Substitutions in a minibinder for a TNase-like protein

Our target is a TNase-like domain-containing protein from Gemmataceae.

The target sequence is: MIPLLYVFALCTAIDGDTLRCGDERVRLARIDSVERGQPGFQEAKDAMRLMIEGKEVRCYVRKREKYGRLLGECGTAETPSLSDAMLDRGLAEPYRGKP

The starting minibinder is: NKNGRTKILIEPDGNVTMVISEKAFKELKKFAKKNGIKFKARKDGDAVIVEFDKLSKKEVELLIKKFKELAAKDFSQ

Predicted complex (target, then binder):
Amino acid sequence: MIPLLYVFALCTAIDGDTLRCGDERVRLARIDSVERGQPGFQEAKDAMRLMIEGKEVRCYVRKREKYGRLLGECGTAETPSLSDAMLDRGLAEPYRGKP
Amino acid sequence: NKNGRTKILIEPDGNVTMVISEKAFKELKKFAKKNGIKFKARKDGDAVIVEFDKLSKKEVELLIKKFKELAAKDFSQ
Repeated sequence: MIPLLYVFALCTAIDGDTLRCGDERVRLARIDSVERGQPGFQEAKDAMRLMIEGKEVRCYVRKREKYGRLLGECGTAETPSLSDAMLDRGLAEPYRGKP
Repeated sequence: NKNGRTKILIEPDGNVTMVISEKAFKELKKFAKKNGIKFKARKDGDAVIVEFDKLSKKEVELLIKKFKELAAKDFSQ
């Protein structure tokens, strides 16, 4: 399976591992961020927002999930891998489920 | 809502789909003609869907650069 490249002009953070980019939702496949209701949730969400707001976001999408969410990996010019940035900051863990 | 559909999809075989505003499409047409890049376009609601067939890697990079300019212009409005 060869991933598709999406380039988005406008994205916001839903949480620390999921973006909303226009009419698309993009899940970062490599990480699991802090769940809603746990300590650090807002910090993770804010970190993601600050990395992507006002910037072009490039996503390599592996597939579209059953309910329409895109599954892939994203970056910006300033932050080439959003997943690596979240892991490096301790704001996410490696995803341990099966994609 | 406005410009929420703005995106570009790039397939491995060089097929490209761009979703942009009508204003951005006017500029895209000039750019494509200047660079010898062929396309088909159709209106879909308040957006224009532009399809490019089997572009070279160089042509794809040019389109991404132009898309970035067009999106920034639409976003700032």

The structures, and the direction of every change in binding, are computed predictions that no measurement has confirmed.

We begin with I8R and L9M in the binder's first strand, together with F67Y in its second helix. The starting design, our current lead, has no reliable placement on the target, so we cannot say what these residues touch. Carrying all three, the binder is predicted to be impaired in binding. It too lacks a reliable placement, and no single substitution can be blamed.

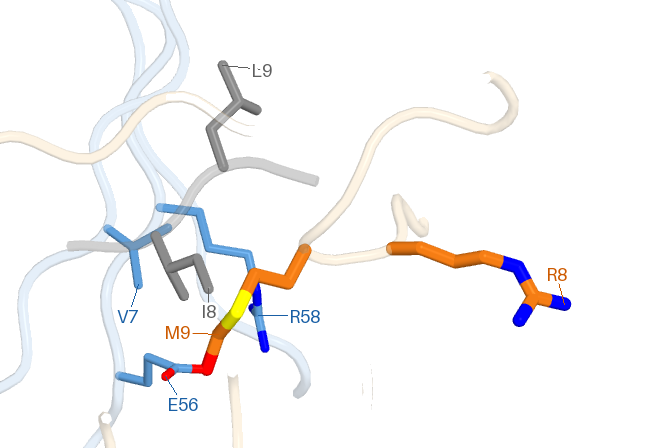
L9M and I8R near target V7, E56 and R58, with the old binder laid onto the new pose, old side chains in gray, new ones in orange and target residues in blue. Dashes in these pictures mark polar contacts in a single prediction; the discussion ignores those that don't recur across predictions.

Next comes F67E alone, replacing a helix phenylalanine whose partners are unknown. Predicted affinity decreases relative to the current lead. There are no trustworthy contacts to explain this, though trading an aromatic ring for a charge may cost hydrophobic packing.

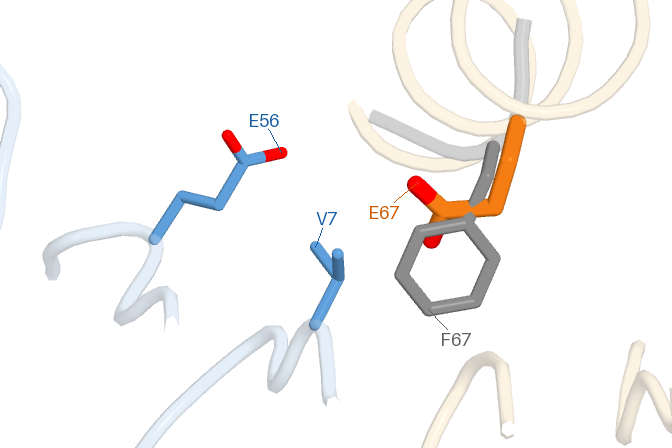
F67E with target V7 and E56.

I64P changes an isoleucine in the same helix, also without known partners. In the model, this variant's binding underperforms the current lead. Its position on the target is uncertain, but proline lacks a backbone amide hydrogen and may disturb the helix.

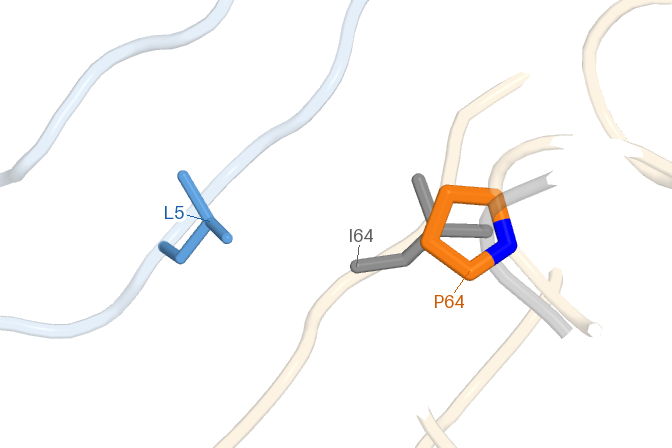
I64P with target L5.

E11D shortens an acidic side chain in the first strand, where we have no contacts to go on. The substitution is predicted to destabilize the complex. The charge is preserved, and with no settled binding arrangement, the cause stays open.

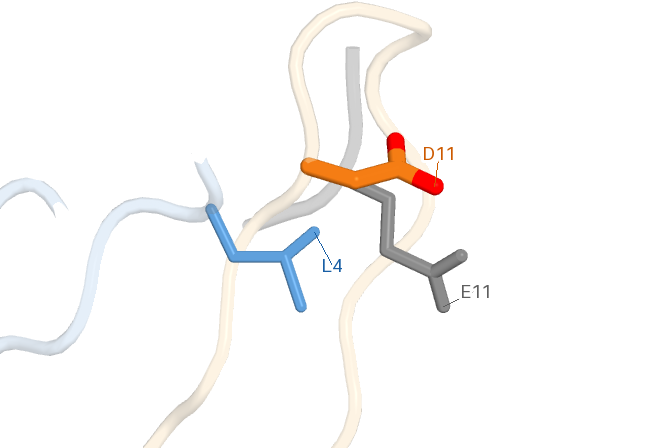
E11D with target L4.

L9F puts a ring in place of a strand leucine with no assigned partner. It yields a binder expected to grip the target less firmly than the current lead. Both residues are hydrophobic, so shape might matter, but no dependable contacts support that idea.

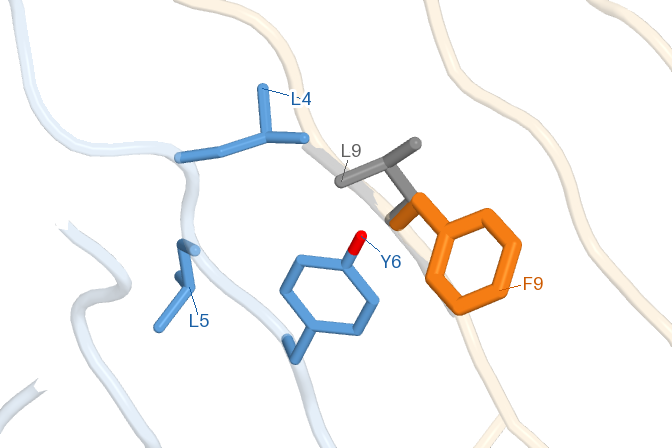
L9F with target L4, L5 and Y6.

Now take I10N, E11D and P12G, where the first strand runs into a loop and the original contacts are unknown. With these, the binder likely ranks below the current lead. It remains poorly placed. Losing a hydrophobic side chain and loosening the backbone could both contribute, as could E11D.

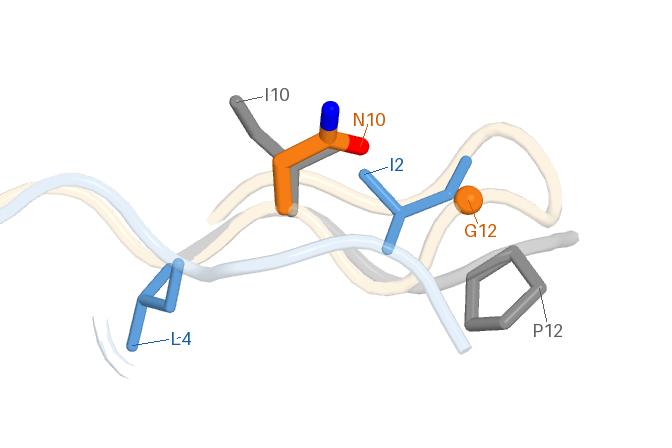
I10N and P12G near target I2 and L4, with the old binder laid onto the new pose.

A71P replaces an alanine in the second helix, with no established target contact. Carrying it, the binder is modelled as binding less well. No clear interface emerges. Alanine suits a helix and proline tends to break one, which is a plausible reason.

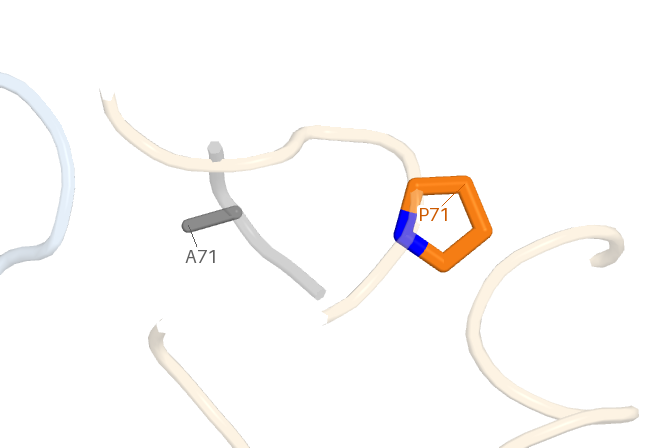
A71P, with the old binder laid onto the new pose and no target residue close enough to draw.

The next candidate combines I8E in the strand with I64L and F75N in the second helix, all at positions without known partners. Computed affinity falls against the current lead. Two hydrophobic side chains become polar, but the placement is too uncertain to tell us which change matters.

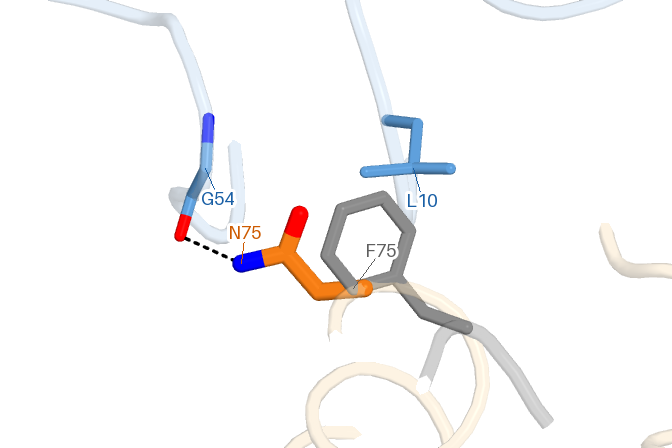
F75N with target L10 and G54.

G4W, K7E and A71V alter an early loop, the first strand and the second helix, whose contacts we cannot yet assign. This variant's predicted binding falls short of the current lead. Added bulk and a reversed charge arrive together, and no credible interface helps us separate them.

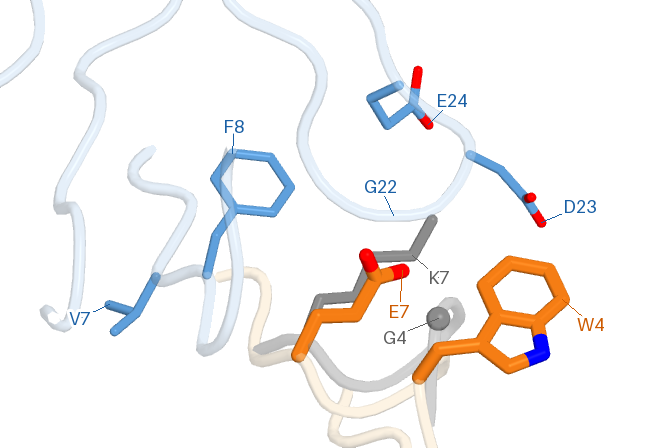
K7E and G4W with target V7, F8, G22, D23 and E24.

Consider P12G by itself, at a loop proline with no identified partner. It is computed to make the complex less stable. The binder still finds no definite position; perhaps glycine relaxes a loop that proline holds in shape.

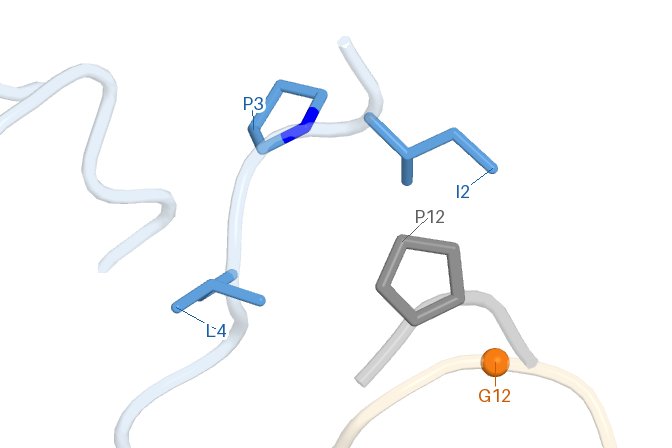
P12G with target I2, P3 and L4.

I8M exchanges a branched strand residue, its contacts likewise unknown, for a flexible hydrophobic one. This yields a binder predicted to grip the target more firmly, and it becomes the current lead. We now have a credible placement, in which binder M8 hydrogen bonds to target V7, backbone to backbone, as paired strands do. Methionine may let the strand settle, but isoleucine has the same backbone groups, so the bond alone does not explain the preference.

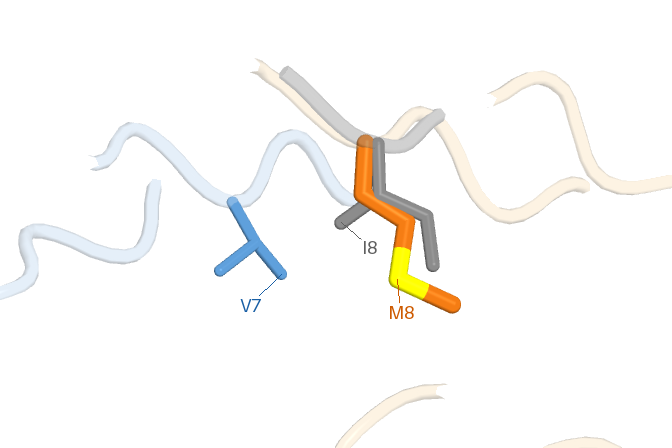
I8M with target V7.

On that background come G4S, K7Y and I10Q. Binder G4 brushes target L10, C21, G22 and D23. Binder K7 rests against target F8 and forms salt bridges with D23 and E24, while binder I10 packs against target L5 and hydrogen bonds to its backbone. With these substitutions, the binder is predicted to rank far below the current lead. The reliable placement disappears. Removing a paired charge and a hydrophobic contact together could account for that, though we cannot divide the blame.

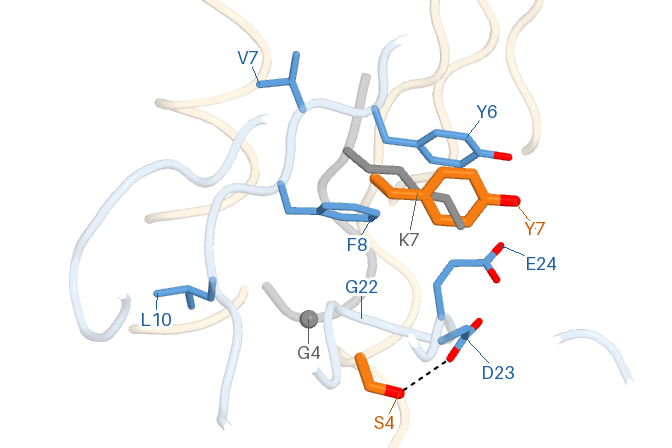
K7Y and G4S with target Y6, V7, F8, L10, G22, D23 and E24.

N3L changes a loop asparagine that has no lasting contact with the target. Carrying it, the binder is predicted to be improved in binding, and it takes over as the current lead. Binder L3 now lies against target L10. The likely gain is a hydrophobic contact that the polar asparagine did not supply.

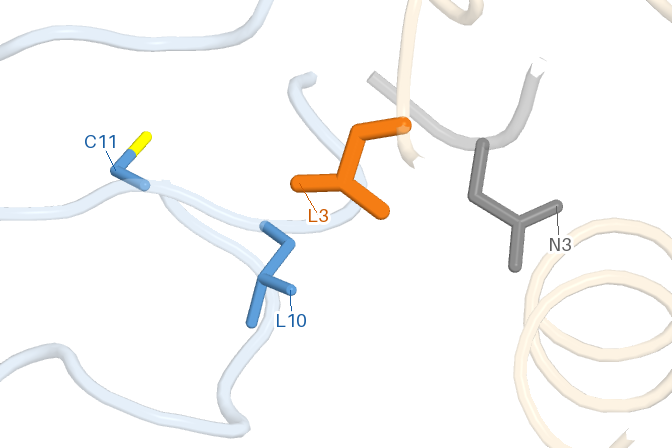
N3L with target L10 and C11.

Now K7Y comes alone, replacing the lysine that touches target F8 and pairs with D23 and E24. Predicted affinity decreases sharply relative to the current lead. The tyrosine packs against target Y6 and F8, and binder T6 gains packing and a backbone hydrogen bond with target A9. The lysine's salt bridges are gone, however, and in this background the new contacts apparently cannot compensate.

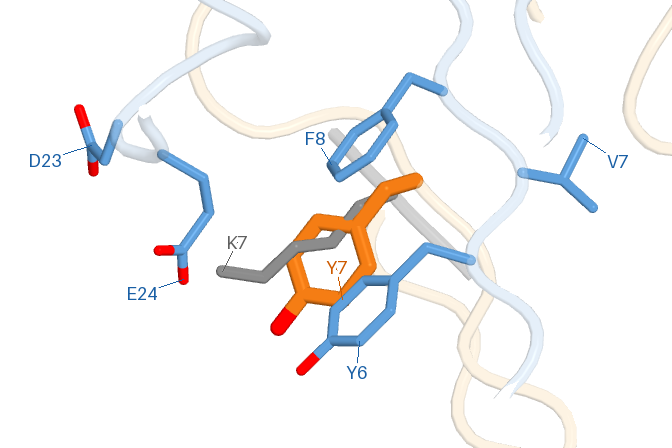
K7Y with target Y6, V7, F8, D23 and E24.

We return to A71P, now at an alanine that grazes target A9. The variant's modelled binding underperforms the current lead by a wide margin. The binder loses its defined position. So faint a contact is unlikely to explain this, and helix disruption would fit both appearances of this proline.

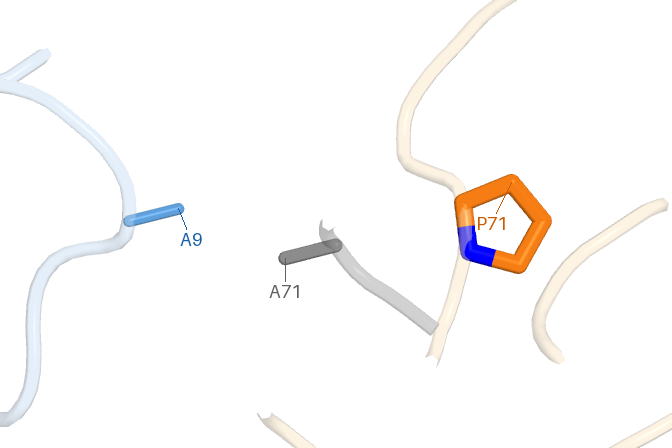
A71P near target A9, with the variant laid onto the earlier design's pose.

The next candidate joins K7Y to I64L and K68R. Binder K7 has its contacts with target F8, D23 and E24; in the helix, binder I64 only skims target R58, and binder K68 leans on target E56. Together, the substitutions are predicted to stabilize the complex greatly, and all three enter the current lead.

Binder Y7 again packs against target Y6 and F8. Binder L64 meets target V7, and binder R68 forms a salt bridge with target E56, though close to the like charge of R58. Elsewhere, binder R5 packs and forms a salt bridge with target D23, and binder T6 gains a backbone bond to target A9. Some contacts go: binder L3 and F67 stop packing on target L10 and V7 respectively, and binder G4 loses a backbone bond to target D23.

Since K7Y alone fares poorly on the same background, the difference lies with the helix substitutions, though we cannot separate them. They may anchor the helix while binder R5 takes over part of the lysine's electrostatic role.

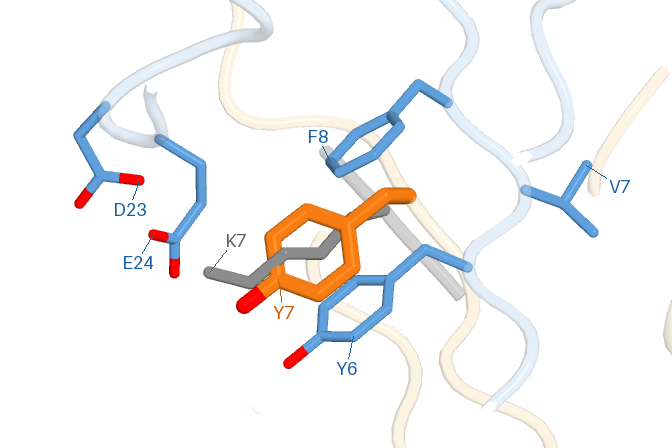
K7Y with target Y6, V7, F8, D23 and E24.

F67M replaces a helix phenylalanine that now only lightly touches target V7 and A9. It yields a binder expected to grip far less firmly than the current lead. Methionine actually packs against target V7, so the contacts do not explain the loss. Phenylalanine may support the binder's own fold, which would also fit the candidates with tyrosine or glutamate here.

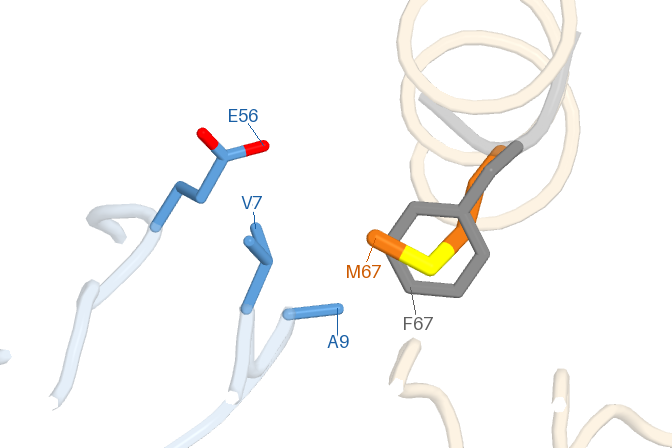
F67M with target V7, A9 and E56.

L64F enlarges the helix leucine that sits against target V7. With it, the binder likely ranks well below the current lead. The ring keeps that contact and also reaches target R58. Touching more need not mean fitting better, and the ring may be too bulky for this spot.

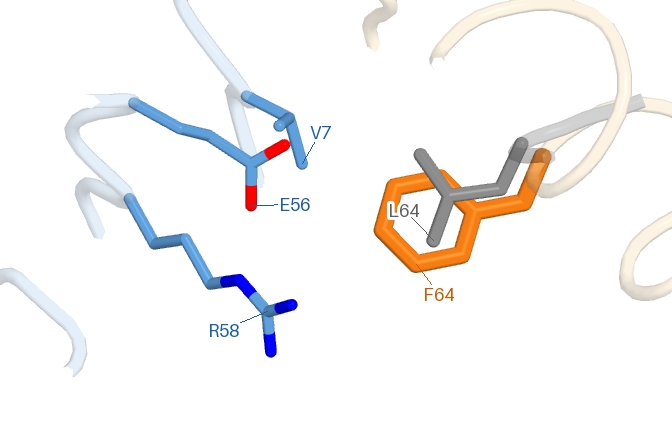
L64F with target V7, E56 and R58.

Now consider G4A, A71W and F75Y. Binder G4 just reaches target L10 and G22, binder A71 grazes target A9, and binder F75 packs against target L10. Carrying these substitutions, the binder is predicted to be severely impaired in binding. Binder A4 makes a backbone bond to target G22, W71 packs against target A9 and E56, and binder F67 regains target V7. But binder Y75 has no stable contact, and binder R5 loses its packing on target D23. Those losses may outweigh the gains, though no substitution is isolated.

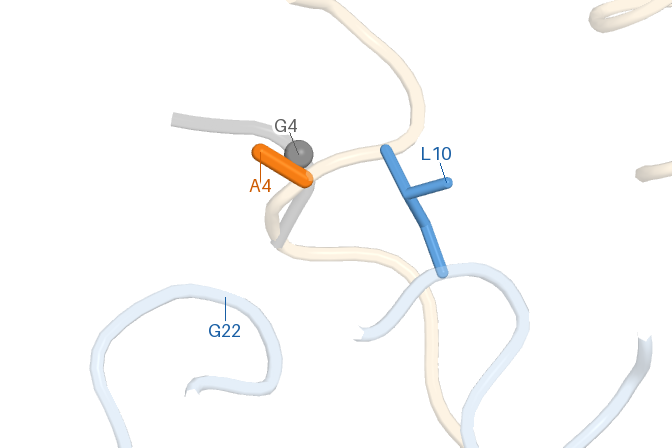
G4A with target L10 and G22.

The best design overall thus carries N3L, K7Y, I8M, I64L and K68R. It has a confidently modelled interface and is predicted to bind far better than the start.

Its sequence is: NKLGRTYMLIEPDGNVTMVISEKAFKELKKFAKKNGIKFKARKDGDAVIVEFDKLSKKEVELLLKKFRELAAKDFSQ

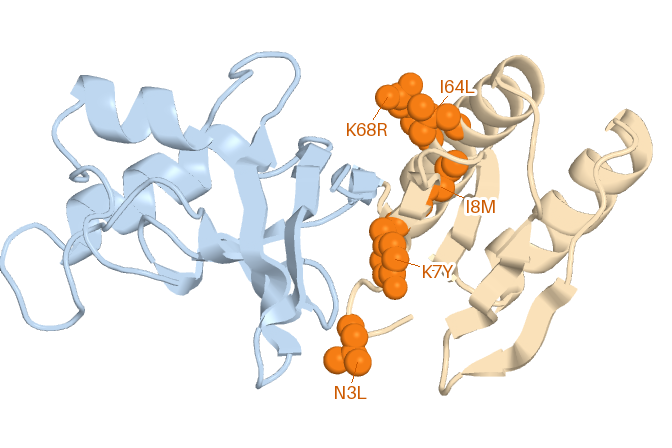
The final complex, with the target in pale blue, the binder in pale orange and side chains that differ from the start as orange spheres.

So what does this target want? The predictions favor a binder strand laid along the target's first strand, with binder T6, M8 and I10 bonding to the backbone of target A9, V7 and L5. Largely hydrophobic packing surrounds that pairing: binder Y7 on target Y6 and F8, L9 on L4 and Y6, and I10 on L5, with binder E11 and P12 covering target L4 and I2. Methionine is preferred to isoleucine at binder position 8. Leucine helps at position 3, although its contact does not persist.

From the helix, the predictions favor leucine at 64 against target V7, phenylalanine at 75 against target L10, and keeping phenylalanine at 67. Positive side chains meet the target's acids, with binder R5 at D23 and R68 at E56. They argue against prolines in the helix, a bulky ring at 64, and giving up lysine at 7 without the accompanying changes at 64 and 68.